# Substitutions in a nanobody against a Frigoribacterium excisionase family protein

The starting design is a nanobody that sits across short helices and adjoining loops of its target, an excisionase family DNA binding protein from an unclassified Frigoribacterium. All structures and binding outcomes described here are predictions, with no affinity measurements behind them.

Target sequence: MSAETLPARMTVKQVAAEFGKHPDTVRKACESGELFATQRIKGGRWSIRPDSVDHWLDGTPDPAREAHQRFAATV

Starting design: QVQLVESGGGLVQAGGSLRLSCAASGFTDNNYSMWWYRQAPGKEREWVAAISSGRDYTWYADSVKGRFTISRDNAKNTVYLQMNSLKPEDTAVYYCNVLYKVAFYAYEDYWGQGTQVTVSA

Residues are numbered sequentially along each chain, without an antibody numbering scheme. Target Lys13 lies against binder Trp35, Tyr37 and Leu99, forming hydrogen bonds with Tyr37 and Asn97 and a salt bridge with Asp109. Target Glu18 meets Lys101, Tyr105 and Tyr107 of the binder's third complementarity-determining region (CDR3). Binder Trp47, Tyr57, Trp59 and Tyr60 cover the target from Gly20 to Pro23.

Each trial makes substitutions in the binder and is compared with the parent sequence, meaning the best design so far.

## Trial 1

Changing serine 33 to isoleucine, tyrosine 57 to asparagine and tyrosine 107 to threonine makes predicted binding much weaker. In the parent, Ser33 grazes target Ala17, Tyr57 rests on target Gly20, and Tyr107 lies along target Gln14, Ala17 and Glu18, hydrogen bonding to the last. Removing two aromatic rings plausibly costs packing, although the variant has no reliable pose to inspect.

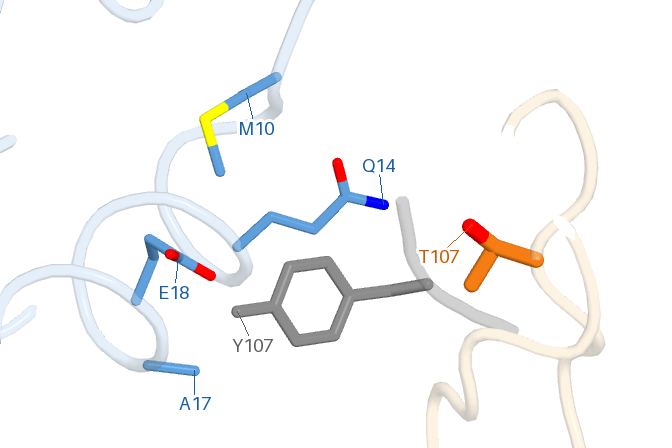
Tyrosine 107 to threonine on the parent pose, with the old side chain gray, the new one orange and target Met10, Gln14, Ala17 and Glu18 blue. In every panel, a dashed line is a polar contact in that particular model; only those that persist from model to model count as bonds in the text.

## Trial 2

Serine 53 to alanine with alanine 106 to proline gives much weaker predicted binding. Neither original residue touches the target steadily, so lost contacts do not explain why the variant cannot be placed with confidence. Proline restricts the backbone and may distort CDR3 between binder Tyr105 and Tyr107.

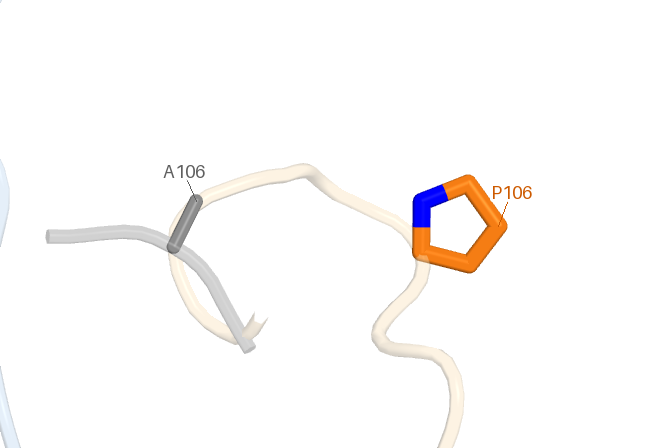
Alanine 106 to proline on the parent pose, with no target residue close enough to draw.

## Trial 3

With tyrosine 57 to phenylalanine, asparagine 97 to proline and aspartate 109 to tyrosine, predicted binding is far weaker. The pose is uncertain. Phenylalanine retains a ring to cover target Gly20, but the other new side chains cannot reproduce the hydrogen bond and salt bridge to target Lys13, which probably leaves its charge poorly satisfied.

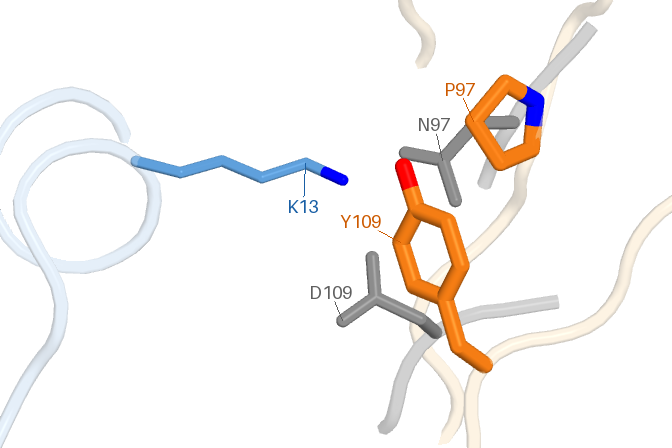
Aspartate 109 to tyrosine and asparagine 97 to proline beside target Lys13, on the parent pose.

## Trial 4

Serine 33 to glutamate, tyrosine 57 to glycine and leucine 99 to isoleucine together weaken predicted binding greatly. No dependable complex emerges. Glycine removes the side chain covering target Gly20, and glutamate adds charge near target Ala17. Isoleucine branches closer to the backbone than leucine and may fit less well against target Lys13 and Gln14.

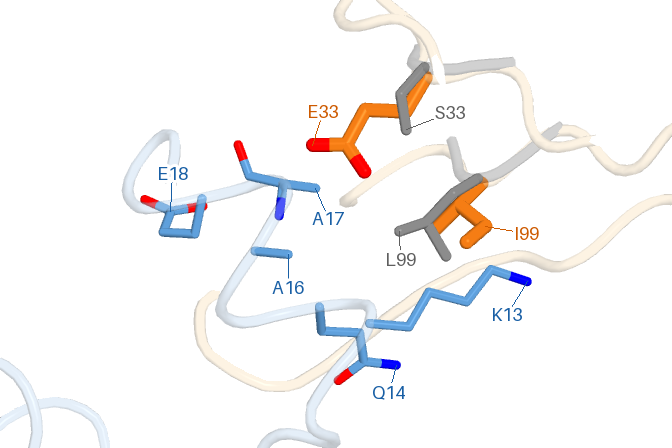
Leucine 99 to isoleucine and serine 33 to glutamate on the parent pose, near target Lys13, Gln14 and Ala17.

## Trial 5

Changing tyrosine 57 to leucine and aspartate 109 to glutamate makes predicted binding stronger. Leu57 still rests on target Gly20, and Glu109 keeps the salt bridge to target Lys13. Leucine may suit the backbone surface that glycine exposes, but the unchanged contacts do not show which substitution helps. This variant becomes the parent sequence.

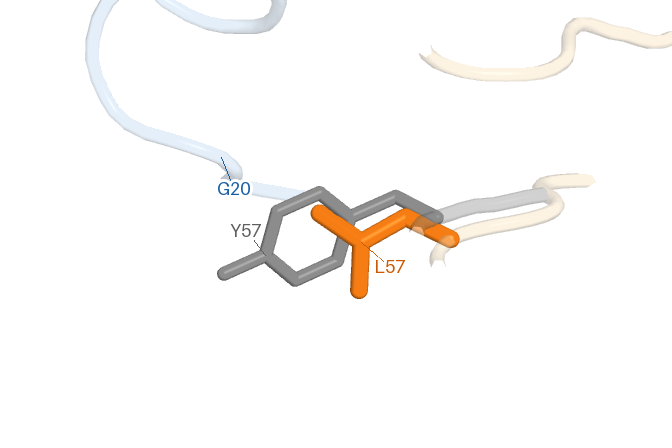
Tyrosine 57 to leucine beside target Gly20.

## Trial 6

Valine 102 to aspartate with tyrosine 105 to asparagine gives weaker predicted binding. Position 102 has no steady contact in either form. Tyr105 packs against target Met10, Glu18, Phe19 and Pro50 and makes a backbone hydrogen bond to Glu18, whereas Asn105 only brushes target Glu4, Thr5 and Pro7. Other contacts shift, with binder Tyr107 trading target Ala17 for Pro7. The small polar amide probably cannot replace a ring on this largely hydrophobic patch.

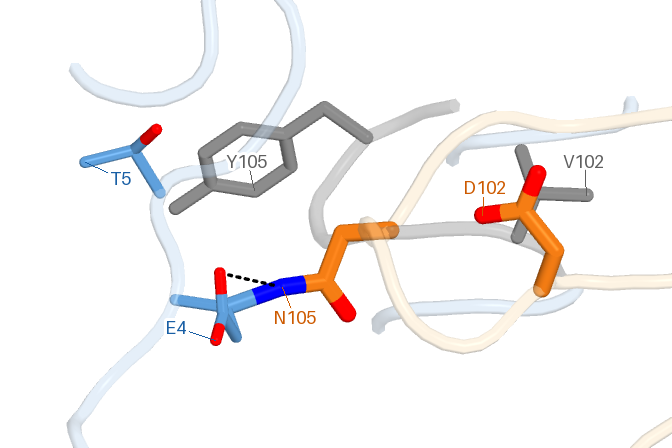
Tyrosine 105 to asparagine and valine 102 to aspartate with target Glu4 and Thr5, the old binder laid onto the new pose.

## Trial 7

With serine 53 to alanine, phenylalanine 104 to arginine and glutamate 109 to aspartate, predicted binding is stronger. Position 53 still has no steady contact, Arg104 grazes target Glu18 as phenylalanine did, and the restored Asp109 keeps the salt bridge to target Lys13. Binder Tyr37 loses its hydrogen bond to that lysine.

These contacts do not explain the gain, although a positive charge near target Glu18 could be favorable. Tolerance of Ala53 also points to proline as the difficulty in trial 2. All three substitutions pass into the new parent sequence, alongside Leu57.

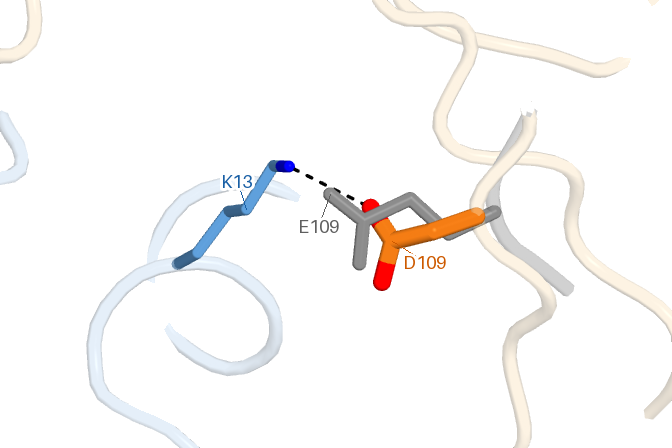
Glutamate 109 to aspartate beside target Lys13.

## Trial 8

Leucine 57 to lysine, leucine 99 to phenylalanine and lysine 101 to histidine leave predicted binding much weaker. The binder's placement is doubtful. Histidine, shorter than lysine and mostly neutral, is unlikely to preserve the salt bridge to target Glu18. Phenylalanine may also crowd target Lys13 and Gln14, while Lys57 brings charge to the contact with target Gly20.

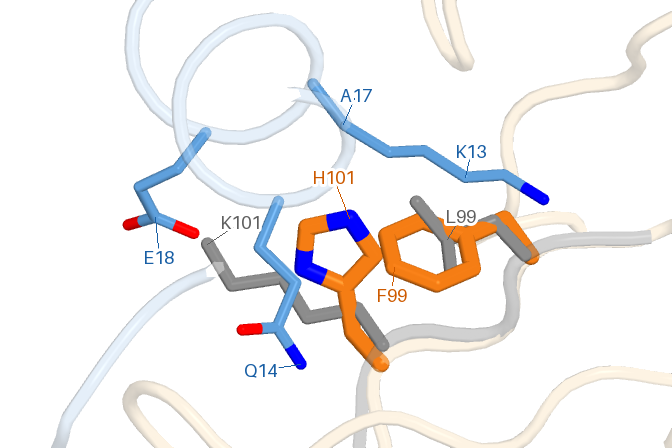
Leucine 99 to phenylalanine and lysine 101 to histidine with target Lys13, Gln14, Ala17 and Glu18.

## Trial 9

Changing asparagine 97 to glutamine and tyrosine 105 to phenylalanine makes predicted binding weaker. Gln97 keeps the hydrogen bond to target Lys13 and adds packing against it, Phe105 retains the tyrosine's contacts, and binder Tyr37 regains its hydrogen bond. The contacts therefore leave the decline unexplained, and either the longer amide or the missing hydroxyl could be responsible.

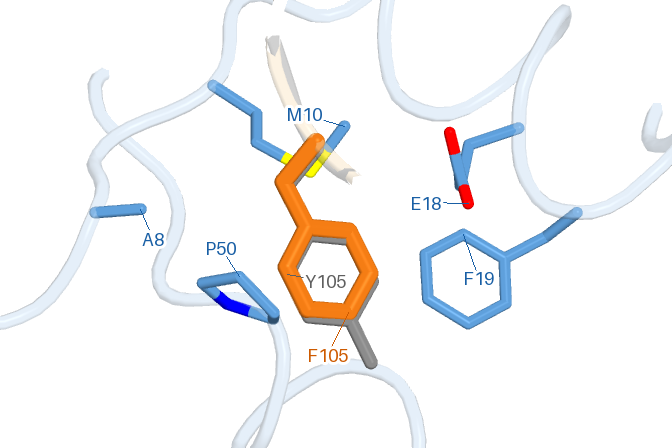
Tyrosine 105 to phenylalanine among target Ala8, Met10, Glu18, Phe19 and Pro50.

## Trial 10

When tryptophan 35 to leucine accompanies tyrosine 105 to proline, predicted binding is far weaker. Trp35 spans target Lys13 and Pro23, a reach that leucine probably lacks. Proline removes the aromatic ring from the patch around target Phe19 and may bend CDR3. Either could account for the lack of a convincing pose.

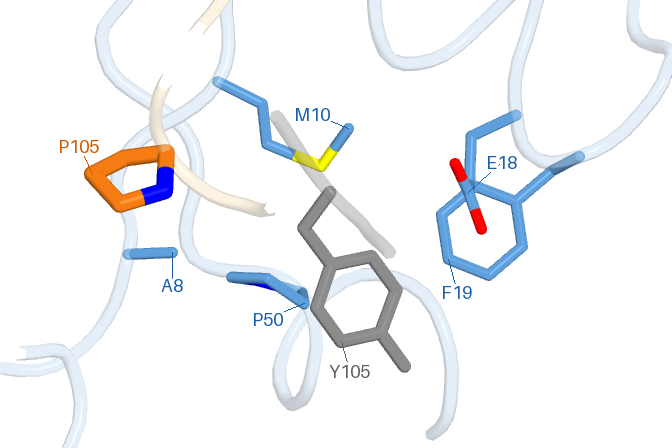
Tyrosine 105 to proline on the parent pose, facing target Met10, Glu18, Phe19 and Pro50.

## Trial 11

Leucine 99 to isoleucine, tyrosine 105 to histidine and tyrosine 107 to arginine give much weaker predicted binding. The parent's tyrosines both pack against target Glu18, and Tyr107 hydrogen bonds to its backbone and side chain. Arginine could in principle pair with that glutamate, but no reliable pose results, suggesting that charge cannot make up for the altered packing.

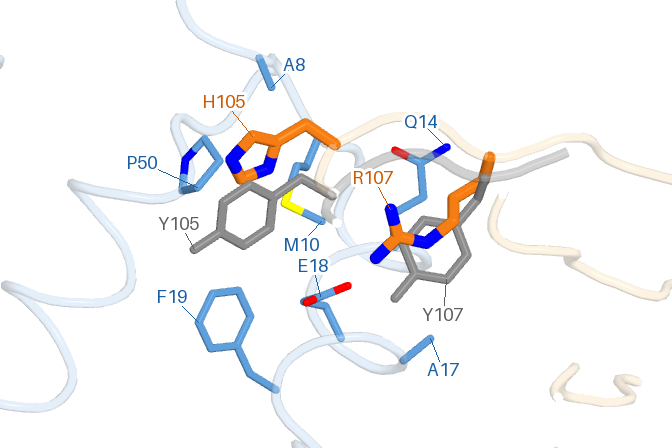
Tyrosine 105 to histidine and tyrosine 107 to arginine on the parent pose, near target Met10, Gln14, Glu18 and Phe19.

## Trial 12

Arginine 104 to tyrosine with aspartate 109 to tyrosine weakens predicted binding sharply. The complex is poorly defined. Arg104 only skims target Glu18, whereas Asp109 pairs directly with target Lys13. Losing that salt bridge is the likelier cause, consistent with trial 3, though neither trial isolates it.

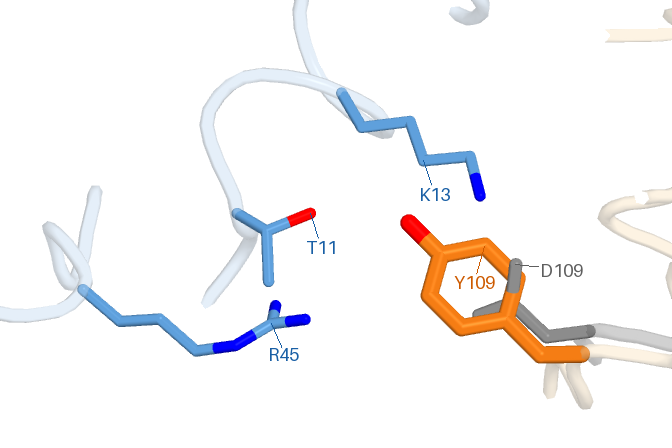
Aspartate 109 to tyrosine on the parent pose, with target Thr11, Lys13 and Arg45.

## Trial 13

After leucine 99 to phenylalanine and tyrosine 107 to arginine, predicted binding is much weaker. The parent residues both touch target Gln14, so these substitutions alter adjoining parts of one surface. A bulkier ring and a flexible charged chain may fit that helix poorly, but there is no trustworthy pose to confirm it.

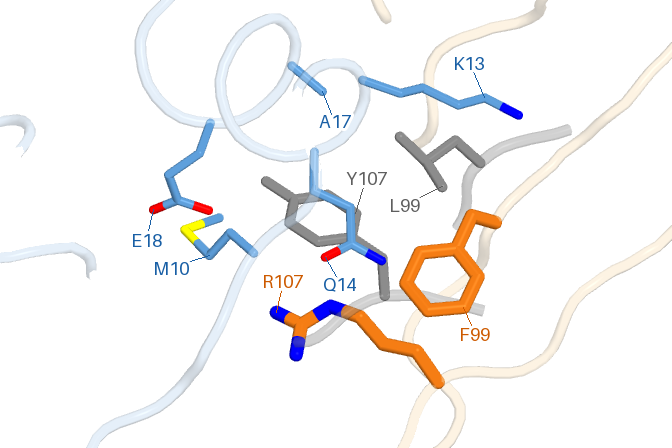
Tyrosine 107 to arginine and leucine 99 to phenylalanine on the parent pose, along target Lys13, Gln14, Ala17 and Glu18.

## Trial 14

Serine 33 to asparagine, leucine 99 to glycine and arginine 104 to leucine make predicted binding far weaker. The binder finds no clear placement. Of the original residues, only Leu99 packs firmly against the target, and glycine would probably leave a gap beside target Lys13 and Gln14 while loosening the binder's backbone.

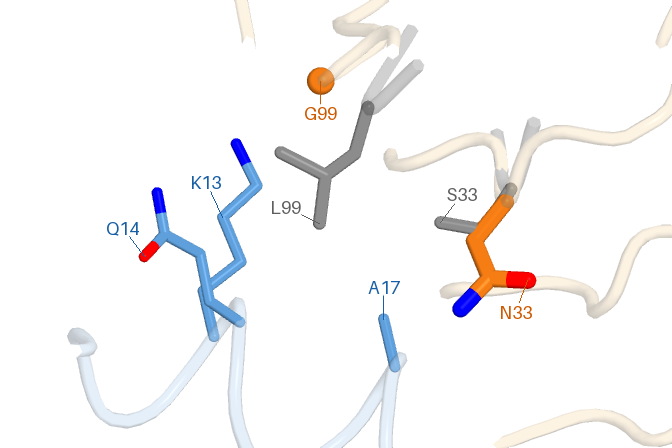
Leucine 99 to glycine and serine 33 to asparagine on the parent pose, with target Lys13, Gln14 and Ala17.

## Trial 15

Combining asparagine 97 to glutamine with tyrosine 105 to threonine yields much weaker predicted binding. The variant differs from that of trial 9 only in having threonine instead of phenylalanine at position 105, yet it has no reliable pose. This comparison suggests that the aromatic ring anchors CDR3 against target Met10, Phe19 and Pro50.

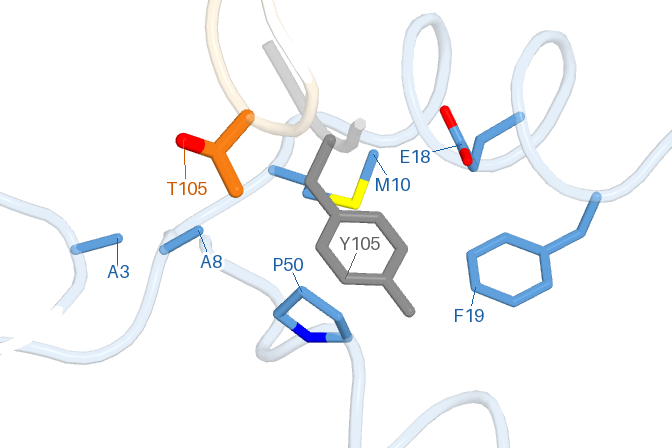
Tyrosine 105 to threonine on the parent pose, facing target Met10, Glu18, Phe19 and Pro50.

## Trial 16

With leucine 57 to tyrosine and arginine 104 to glycine, predicted binding is much weaker. The restored Tyr57 still covers target Gly20, but Gly104 loses the light contact with target Glu18. Binder Trp59, Tyr105 and Tyr107 also stop packing against target Ala16, Phe19 and Ala17, respectively. A more flexible CDR3 could explain this loosening, though the reversion at position 57 may contribute.

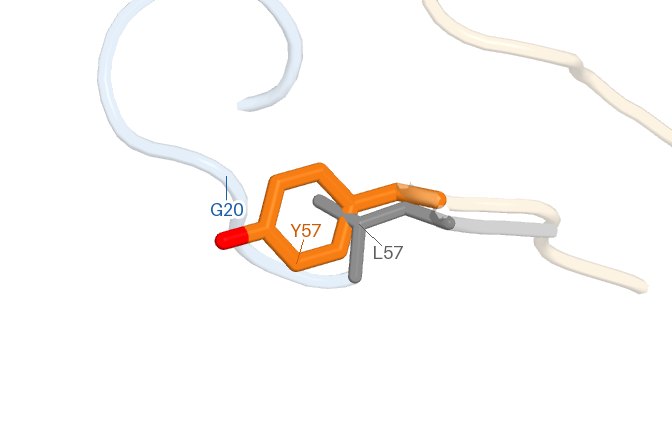
Leucine 57 to tyrosine beside target Gly20.

## Trial 17

Serine 33 to methionine, leucine 99 to glutamate and aspartate 109 to glutamate greatly weaken predicted binding. The pose is unreliable. Because Glu109 maintains the salt bridge in trial 5, suspicion falls on the added bulk near target Ala17 or on the charge replacing leucine's nonpolar contact with target Lys13 and Gln14.

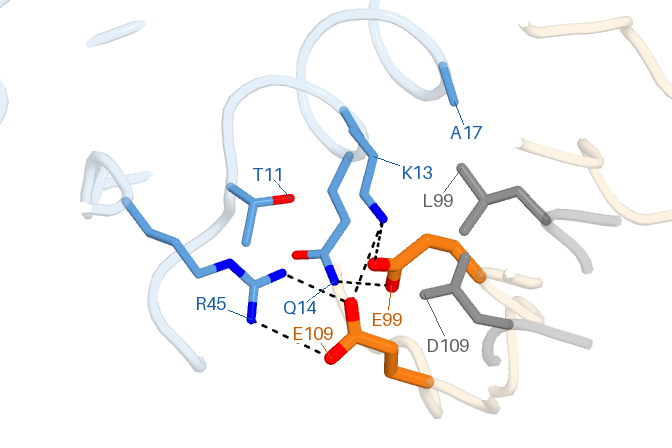
Leucine 99 to glutamate and aspartate 109 to glutamate with target Thr11, Lys13, Gln14, Ala17 and Arg45.

## Trial 18

Changing serine 33 to aspartate, arginine 104 to histidine and aspartate 109 to asparagine leaves predicted binding far weaker. No well-defined complex is obtained. Asparagine resembles aspartate in shape but cannot form a salt bridge with target Lys13. The result fits a need for negative charge there, although the charge changes near target Ala17 and Glu18 may also matter.

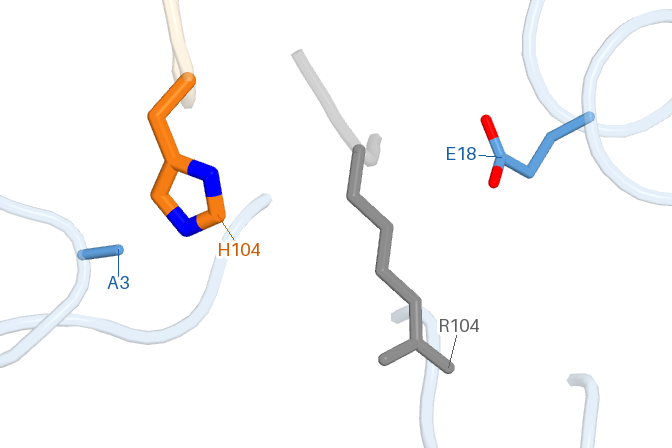
Arginine 104 to histidine on the parent pose, with target Ala3 and Glu18.

## Trial 19

Tryptophan 59 to asparagine with tyrosine 105 to isoleucine gives much weaker predicted binding. Trp59 covers target Ala16 and Gly20 through Pro23, a surface too broad for asparagine. Isoleucine is hydrophobic but offers no flat ring to the patch around target Phe19. The binder's placement becomes uncertain, plausibly because both regions lose packing.

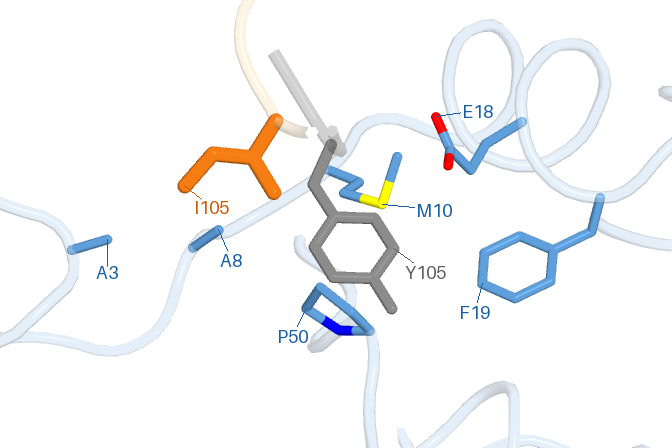
Tyrosine 105 to isoleucine on the parent pose, facing target Met10, Glu18, Phe19 and Pro50.

## The final design and what the predictions favor

The best design is that of trial 7, whose net substitutions are serine 53 to alanine, tyrosine 57 to leucine and phenylalanine 104 to arginine. Its predicted binding is much stronger than that of the starting design, and its interface is modelled with moderate confidence.

Final design: QVQLVESGGGLVQAGGSLRLSCAASGFTDNNYSMWWYRQAPGKEREWVAAISAGRDLTWYADSVKGRFTISRDNAKNTVYLQMNSLKPEDTAVYYCNVLYKVARYAYEDYWGQGTQVTVSA

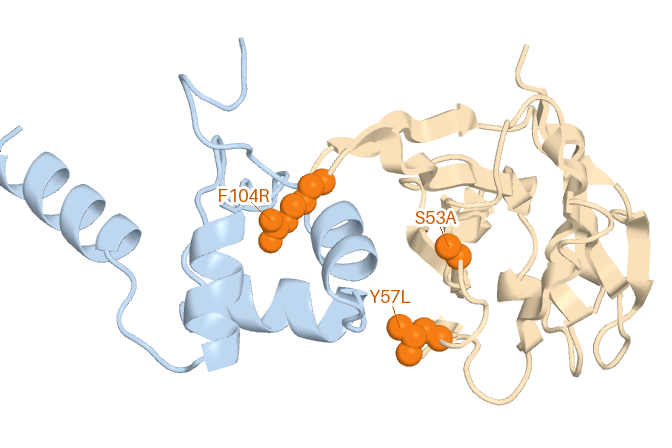
The final complex, with the target pale blue, the binder pale orange and side chains that differ from the start as orange spheres.

The predictions favor a binder that gives both packing and polar partners to target Lys13 and Glu18. Around the lysine, this means binder Trp35, Tyr37 and Leu99 for packing, Asn97 for a hydrogen bond, and aspartate or glutamate at position 109 for a salt bridge. At the glutamate, it means the positive charge of binder Lys101 and the ring and hydrogen bonds of Tyr107.

Broad aromatic side chains carry much of the remaining interface. Binder position 105 favors a ring, with tyrosine in the best design, against target Met10, Phe19 and Pro50, while binder Trp47 and Trp59 cover the region around target His22 and Pro23. At the margins, the favored combination includes Leu57 and Arg104.

Since every trial changes several residues, most individual preferences remain inferences. With that limit, the predictions argue against removing the negative charge at binder position 109, replacing Leu99, enlarging Ser33, introducing proline or glycine into CDR3, or exchanging the central aromatic residues for small or charged ones.